# Designing a minibinder against the chaperone FliS

The target was FliS from a Bdellovibrionales bacterium, a chaperone that escorts flagellin for secretion. The starting binder was a helical protein of 76 residues.

Target sequence: MNNKKPINAYRTTQANTASRGTLLLMMYEGAIRFIRLAIAANEQGKHDEKLEKIKRARAIVQELQRTLDYEKGGSLAFQLDRLYGFVNNRLMRGSIEKEPKVLEEAIEVLQTLLGGWREAVQNFEHSDKAVQKTNK

Starting binder: MSKDSKDYLKKLAKTVKKGIKKASEIAKGKTPAEIVEIAKEEKKKNADDDDDDEDSLLGLIIYAALINFVILFGLN

Here is the predicted structure of the unmutated complex.
């Protein structure tokens, strides 16, 4: 898959609001997968592969950070920005450190957030999808 | 990054997760009008409290998440 369109398609696609949550989950899962691949490459001494996977993970996290909507997201957006900054810092450190500890810290934060988003998406997209009208 | 900042940011991630999960539990099965009313009550609690404790931050995150769920998932 050579198409790396930013999450902007999720924000600019107004015809399918139900997919916004799914795209968010996919970005989190993709970033985590690339970090895990970087850790595996690090264990195998494959330095170039490690750097490539970190670069891909950073691109996803930077896109998550760039697309935050502070007017609508309020305190949630502000706190997410701080957390994405931390993850980016851990990934940058992981590019130069031999030990994978900082990469594991990045995964820990992303997995924590993903757990919350998975539950939210499940609560709305599965139970509310058949009943889109809430004016009853 | 210092040790204290790292520990704070890991705790912040858990608080954000808790806020997202609690907001989704509150909002599940409710009308947009009900969610907005619950969010207003959450905002009142936060306005009565000092902003510098963990419970105040959680409340702000719950409020923001409830409003985002109304907008993001098309519940209005």
């Amino acid at each position: 898959m050579n198409n790396k369109k930013p999450i902007n398609a999720y924000r600019t696609t107004q015809a399918n609001t139900a997919s916004r949550g799914t795209l968010l989950l996919m970005m989190y899962e993709g970033a985590i997968r690339f970090i895990r691949l970087a850790i595996a490459a690090n264990e195998q001494g494959k330095h170039d592969e490690k750097l490539e996977k970190i670069k891909r993970a950073r691109a996803i996290v930077q896109e998550l950070q760039r697309t935050l909507d502070y007017e609508k997201g309020g305190s949630l957006a502000f706190q997410l920005d701080r957390l994405y900054g931390f993850v980016n810092n851990r990934l940058m450190r992981g590019s130069i450190e031999k030990e994978p500890k900082v990469l594991e810290e990045a995964i820990e934060v992303l997995q924590t957030l993903l757990g919350g988003w998975r539950e939210a998406v499940q609560n709305f997209e599965h139970s509310d999808k058949a009943v889109q009208k809430t004016n009853k | 990054m210092s040790k204290d900042s790292k520990d704070y940011l890991k705790k912040l991630a858990k608080t954000v997760k808790k806020g997202i999960k609690k907001a989704s539990e509150i909002a599940k099965g409710k009308t947009p009008a009900e969610i907005v009313e619950i969010a207003k009550e959450e905002k009142k609690k936060n306005a009565d409290d000092d902003d510098d404790d963990e419970d105040s931050l959680l409340g702000l995150i719950i409020y923001a998440a409830l409003i985002n769920f109304v907008i993001l998932f098309g519940l209005n």

The site was largely helical. Binder helix 1 ran from target Phe86 past Leu83 and Leu113 toward Phe124, while helix 3 lay near target Arg20, Lys72, Leu76 and Gln79. All structures and outcomes here were model predictions, plausible but never tested experimentally.

Every substitution was made in the binder, and each mutant was compared with its parent, the best design up to that point.

## 1. Lys6→Tyr + Ala13→Leu + Ala65→Val + Leu72→Ala

Lys6 touched target Phe86 and paired with Glu105, Ala13 sat against target Leu83 and Thr112, Ala65 grazed target Leu76, and Leu72 met target Arg20. After these substitutions, the binder showed a large loss in predicted affinity. No reliable binding arrangement emerged. Enlarging the alanines may have caused crowding, but no single cause was isolated.

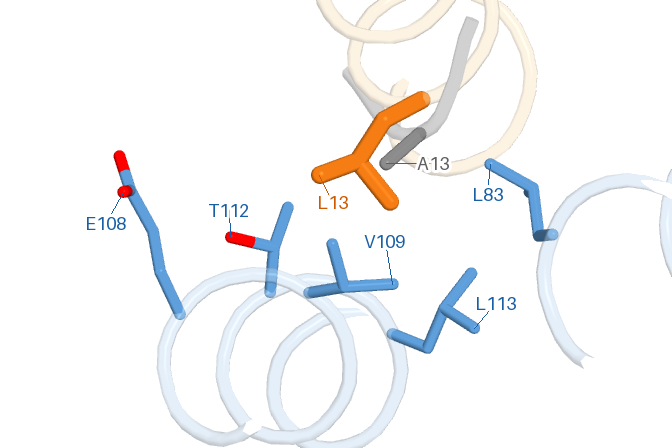
Ala13→Leu near target Leu83, Thr112 and Leu113, with the old side chain gray, the new one orange and target residues blue. Only one of the repeated predictions is pictured each time, with dashes for its possible hydrogen bonds; some don't hold up in repeat predictions, and the text doesn't count them.

## 2. Leu9→Arg

Leu9 rested on target Phe86. With arginine there, the modelled interaction was undermined. The new side chain kept that contact but brought positive charge near target Arg82, probably causing repulsion.

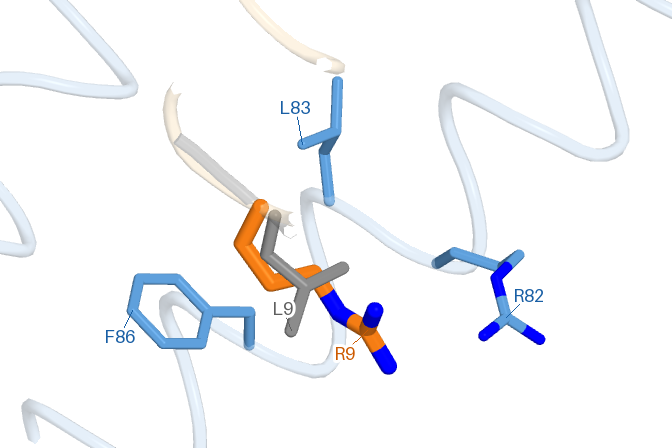
Leu9→Arg with target Arg82, Leu83 and Phe86.

## 3. Pro32→Tyr

Pro32, in helix 2, had no lasting target contact. The mutant's predicted interaction kept about the parent's strength. Tyrosine found no steady partner either, which likely explained the tolerance, and it was not retained.

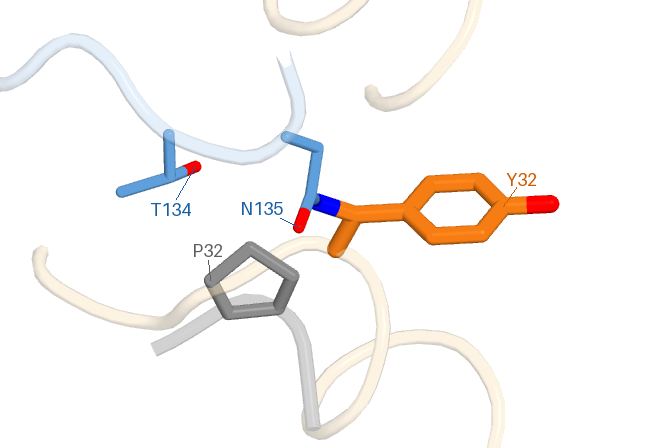
Pro32→Tyr with target Thr134 and Asn135.

## 4. Lys6→Glu + Lys21→Gln + Ala64→Pro + Phe69→Gln

The lysines formed salt bridges with target Glu105 and Glu119, Ala64 touched target Leu76, and Phe69 lay on target Ala120 and Phe124. After the changes, predicted affinity fell far below the parent's. The model could not place the binder with confidence. Lost charge pairs, lost aromatic packing and a proline within helix 3 were all plausible causes.

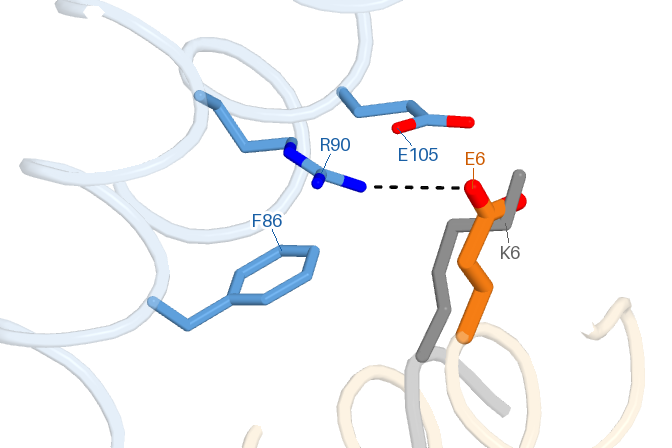
Lys6→Glu with target Phe86, Arg90 and Glu105.

## 5. Met1→Phe + Ala27→Phe + Lys28→Leu + Leu60→Arg

Met1 brushed target Arg90 and its neighbours, Ala27 touched target Phe124, Lys28 met target Asn123, and Leu60 grazed target Ser75. These substitutions weakened the computed interaction. Yet Phe1 packed against target Phe86, Asn89 and Arg90, and Phe27 and Leu28 both reached target Ser127. The added contacts did not explain the loss.

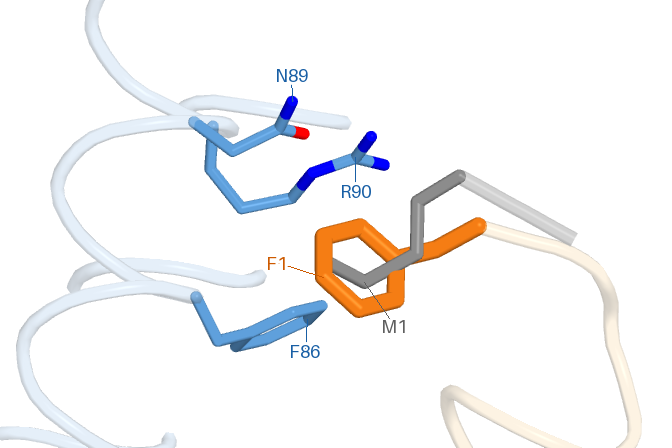
Met1→Phe with target Phe86, Asn89 and Arg90.

## 6. Ile61→Gln

Ile61, in helix 3, leaned on target Gln79. The mutant's predicted interaction lost strength against the parent. Glutamine kept the contact, so the cost may have come from losing a bulky nonpolar side chain that supported local packing.

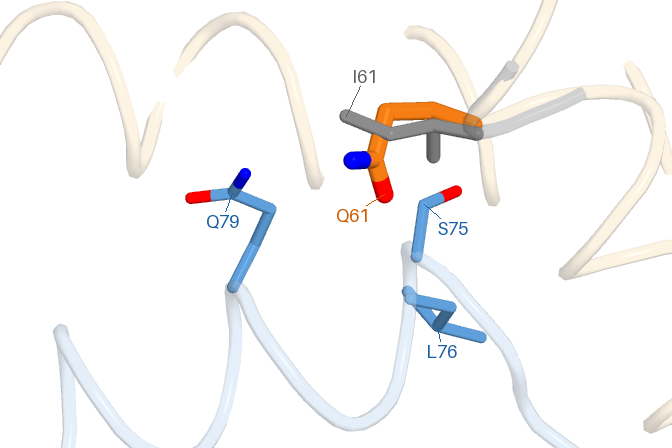
Ile61→Gln with target Ser75, Leu76 and Gln79.

## 7. Ala13→Leu + Lys17→Ser + Lys21→His + Ser24→Tyr

These helix 1 residues contacted target Leu83 and Thr112 (Ala13), Thr112 and Gly115 (Lys17), Glu119 (Lys21), and Ala120 and Asn123 (Ser24). After substitution, the binder showed a steep drop in predicted affinity, and its position became uncertain. Ala13→Leu had now appeared in two such mutants, suggesting limited room there without proving it.

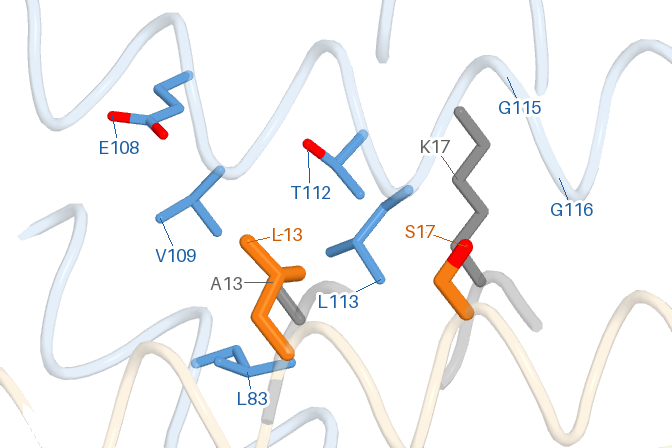
Ala13→Leu + Lys17→Ser with target Leu83, Thr112, Gly115 and Gly116.

## 8. Glu25→Tyr

Glu25 lay near the like charge of target Glu119. With tyrosine, the modelled interaction was severely undermined, and no dependable complex formed. Removing repulsion might have been expected to help, so the contacts offered no explanation.

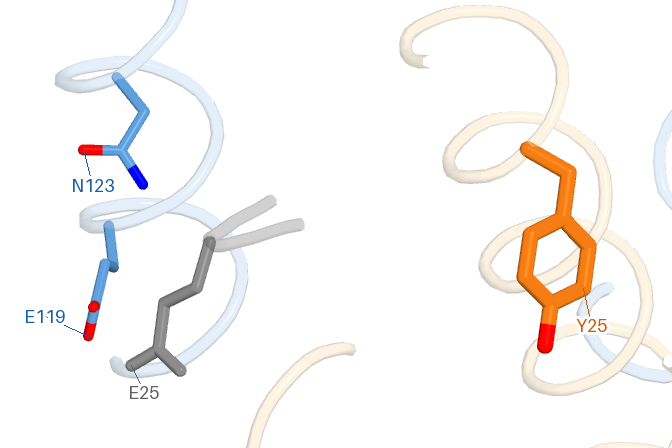
Glu25→Tyr, laid onto the parent's pose, with target Glu119 and Asn123.

## 9. Ser56→Ala + Leu60→Lys + Ile67→Tyr + Asn68→Val

Ser56 had no steady partner, Leu60 and Ile67 skimmed target Ser75 and Lys72 respectively, and Asn68 hydrogen-bonded to the backbone of target Lys72. The mutant's predicted interaction gained strength, and it became the parent. Only position 68 changed partners, with valine packing on target Leu76. That hydrophobic contact may have helped, but the four substitutions were not tested separately.

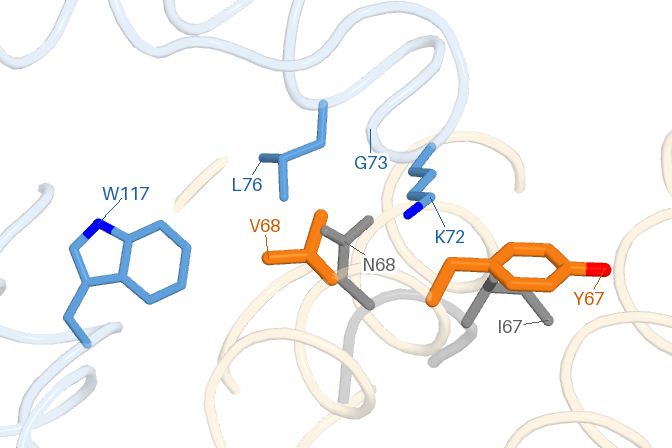
Asn68→Val + Ile67→Tyr with target Lys72, Leu76 and Trp117.

## 10. Leu12→Glu + Phe69→Met + Leu72→Val + Asn76→Ser

Leu12 touched target Gln79, Arg82 and Leu83, Phe69 covered target Ala120 and Phe124, and Leu72 met target Arg20 and Gly21. Asn76 had no steady contact. After the changes, predicted affinity dropped sharply. Glu12 paired with target Arg82 but gave up its packing, Met69 lost target Ala120, and Val72 scarcely reached the target. One salt bridge apparently could not replace so much nonpolar contact.

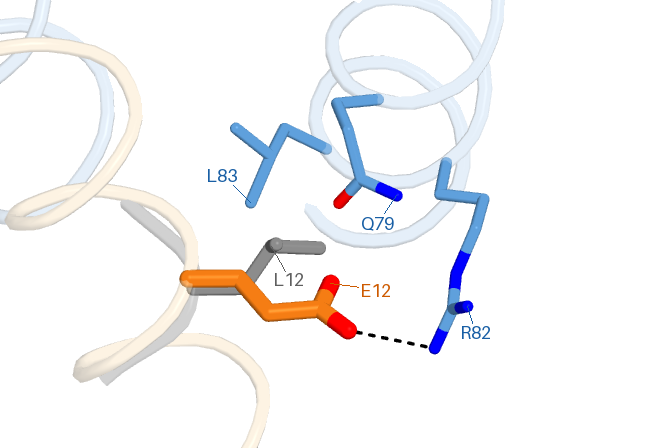
Leu12→Glu with target Gln79, Arg82 and Leu83.

## 11. Leu72→Met

Leu72 lay against target Arg20 and Gly21. With methionine, the computed interaction was essentially undisturbed, and the parent was kept. Met72 only grazed target Thr17 and Arg20, while binder Lys10 gained a salt bridge with target Glu105. The two effects may have cancelled.

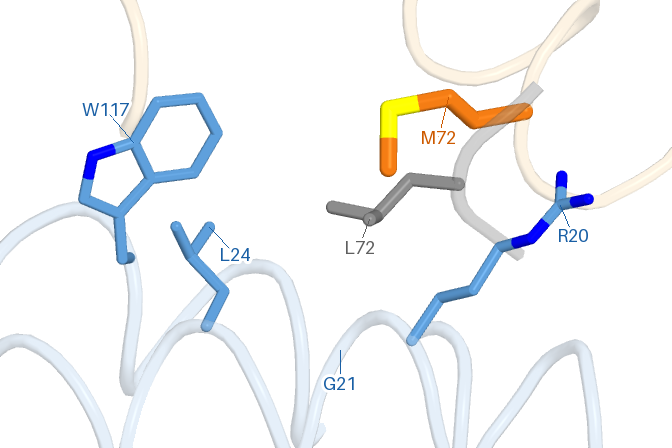
Leu72→Met with target Arg20, Gly21, Leu24 and Trp117.

## 12. Leu12→Asn + Ser24→Thr + Gly29→Ser + Ala64→Phe

Leu12 packed around target Leu83, Ser24 and the Gly29 backbone hydrogen-bonded to target Asn123 and Ser127 respectively, and Ala64 touched target Leu76. The mutant's predicted interaction was far weaker than the parent's. Both hydrogen bonds vanished, and Asn12 traded its packing for a hydrogen bond to target Gln79. Phe64 lay over target Gly73 to Ser75, and its bulk may have pushed binder Ile20 and Val68 off target Leu76, which both stopped touching.

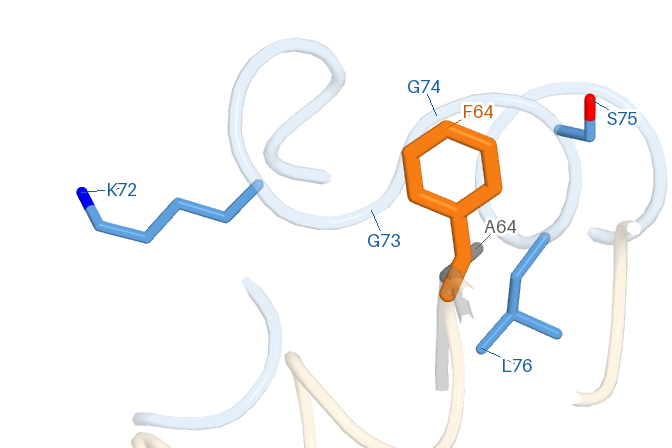
Ala64→Phe with target Gly73, Gly74, Ser75 and Leu76.

## 13. Ile20→Thr + Glu25→Ala + Ile71→Asp + Phe73→Leu

Ile20 packed against target Leu76, Gly116 and Trp117, and Phe73 against target Ala120, Val121 and Phe124. Glu25 neighboured target Glu119, and Ile71 contacted target Arg20 and Lys72. After substitution, the binder showed a large predicted loss in affinity, with no trustworthy placement. Shrinking two hydrophobic anchors was a plausible cause, though Glu25 had also been sensitive alone.

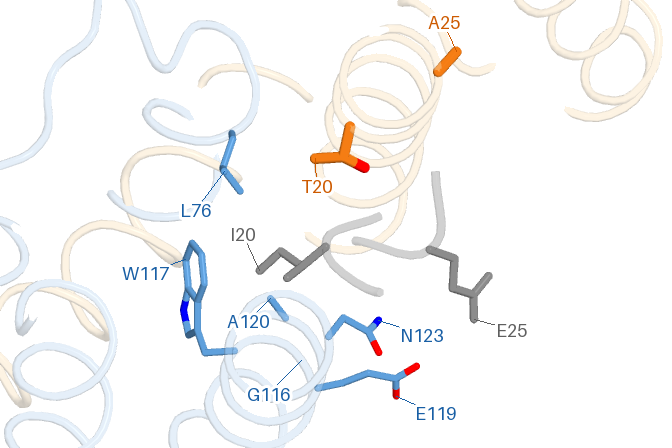
Ile20→Thr + Glu25→Ala, laid onto the parent's pose, with target Leu76, Trp117 and Glu119.

## 14. Lys6→Pro

Lys6 touched target Phe86 and paired with Glu105, but also approached the positive target Arg90. With proline, the modelled interaction was reinforced, giving a new parent. Pro6 kept the Phe86 contact, binder Lys10 took over the salt bridge, and Leu9 reached target Leu83, although Met1 and Tyr8 lost contacts. Relief of repulsion may have helped, and proline often fits near the start of a helix.

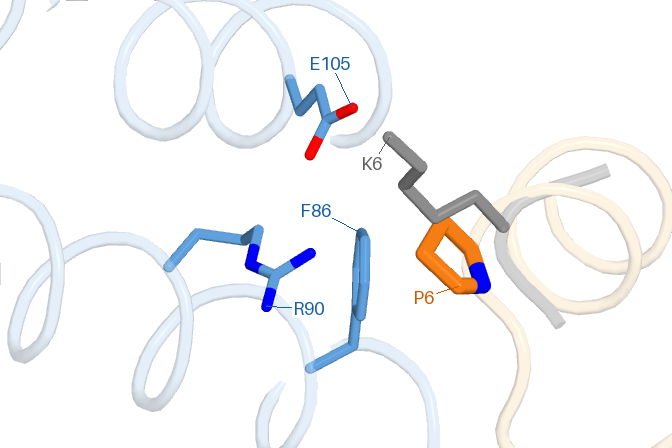
Lys6→Pro with target Phe86, Arg90 and Glu105.

## 15. Ile61→Ala

In this parent, Ile61 only brushed target Ser75, Leu76 and Gln79. The mutant's predicted interaction lost much of its strength. Binder Leu9, Ile20 and Leu57 lost packing on target Leu83, Leu76 and Gln79 respectively. As with glutamine, the result suggested that isoleucine supported the surrounding interface.

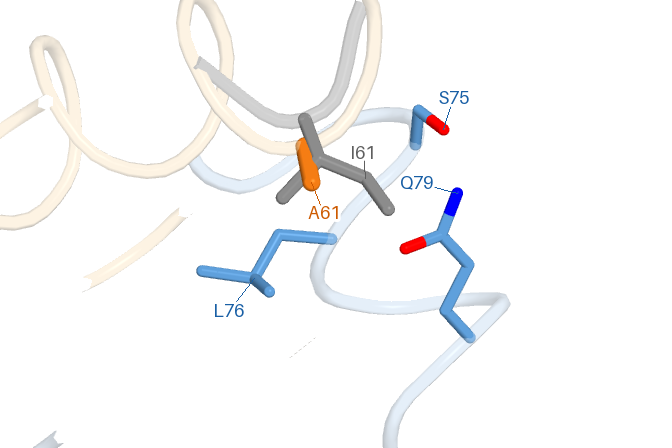
Ile61→Ala with target Ser75, Leu76 and Gln79.

## 16. Leu72→Met

Leu72 now touched target Trp117 as well as Arg20 and Gly21. After this substitution, predicted affinity was roughly level with the parent's. Methionine kept those contacts and added target Leu24. The two similarly sized side chains seemed interchangeable, and leucine stayed.

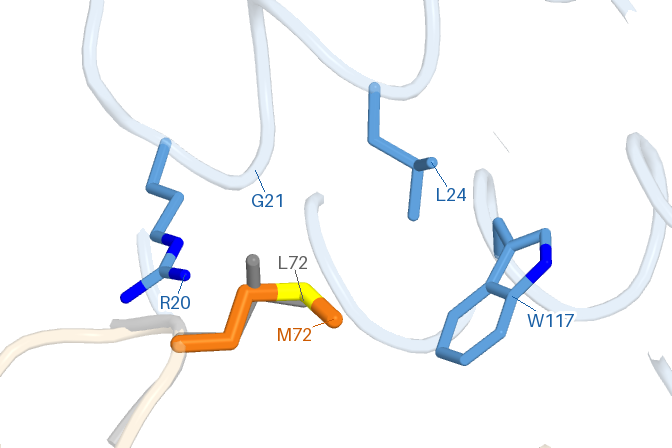
Leu72→Met with target Arg20, Gly21, Leu24 and Trp117.

## 17. Ile71→Asp

Ile71 packed on target Lys72, and its backbone hydrogen-bonded to target Arg20. With aspartate, the computed interaction was strengthened, and this mutant became the parent. Asp71 kept both contacts and added a salt bridge with target Lys72, apparently outweighing repulsion from target Asp69. The companion substitutions had probably masked this benefit in mutant 13.

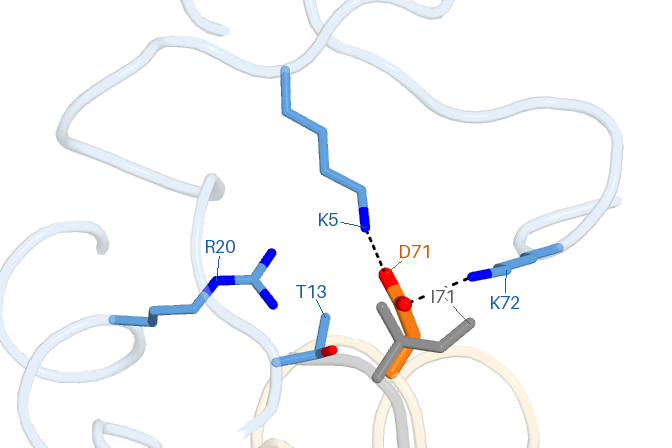
Ile71→Asp with target Arg20 and Lys72.

## 18. Leu9→Met + Leu12→Phe + Asp71→Glu + Gly74→Ala

Leu9 touched target Leu83 and Phe86, Leu12 met target Gln79 and Leu83, and Asp71 paired with target Lys72. Gly74, in a loop, had no steady contact. The mutant's predicted interaction fell far short of the parent's. Glu71 bridged both target Arg20 and Lys72, and Phe12 added target Arg82, but binder Lys3 and Lys10 lost their bonds to target Arg82 and Glu105 respectively. These mixed changes did not explain so large a loss.

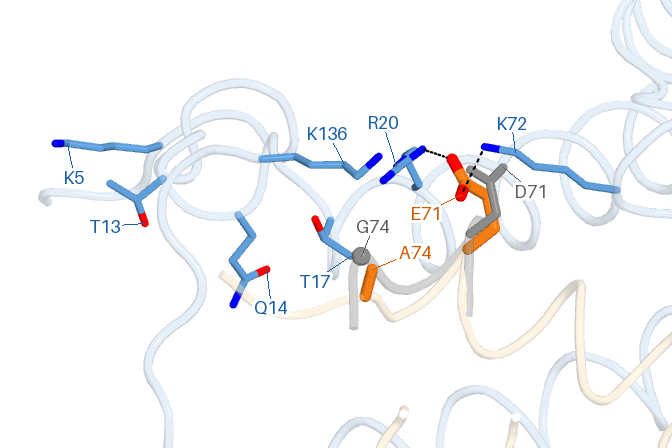
Asp71→Glu + Gly74→Ala with target Thr17, Arg20 and Lys72.

## The final design and what the target wants

Mutant 17 was the best design, carrying Lys6→Pro + Ser56→Ala + Leu60→Lys + Ile67→Tyr + Asn68→Val + Ile71→Asp. Its interface was modelled with confidence, and its predicted binding was far better than the starting binder's.

Final binder: MSKDSPDYLKKLAKTVKKGIKKASEIAKGKTPAEIVEIAKEEKKKNADDDDDDEDALLGKIIYAALYVFVDLFGLN

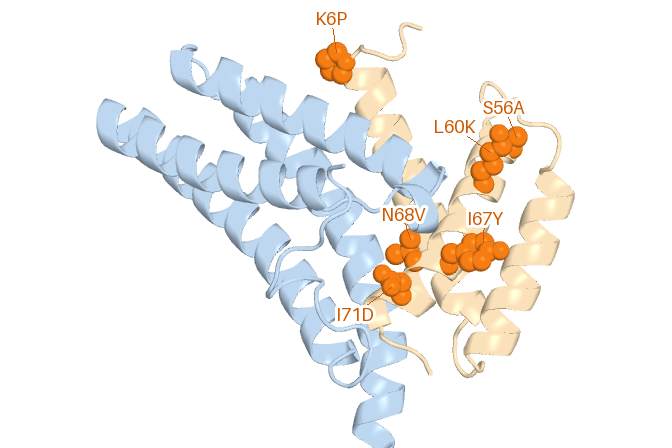
The final complex, with the target pale blue, the binder pale orange and the substituted side chains as orange spheres.

The predictions favored a nonpolar core. Binder Leu9, Leu12, Ala13 and Val16 surrounded target Leu83, while Ile20, Ala64 and Val68 met target Leu76, and Phe69 and Phe73 lay on target Phe124. Binder position 61 preferred isoleucine despite little direct contact, position 72 accepted leucine or methionine, and position 6 did better with proline than lysine.

Around this core, the favored design matched charges, pairing binder Lys10 with target Glu105 and Glu108, binder Lys21 with target Glu119, and binder Asp71 with target Lys72.

The predictions argued against arginine at binder position 9, tyrosine at 25, and a small or polar residue at 61. More tentatively, since the evidence came from combined substitutions, they favored keeping positions 13 and 64 small, leucine at 12, and the large hydrophobic side chains at 20, 69 and 73.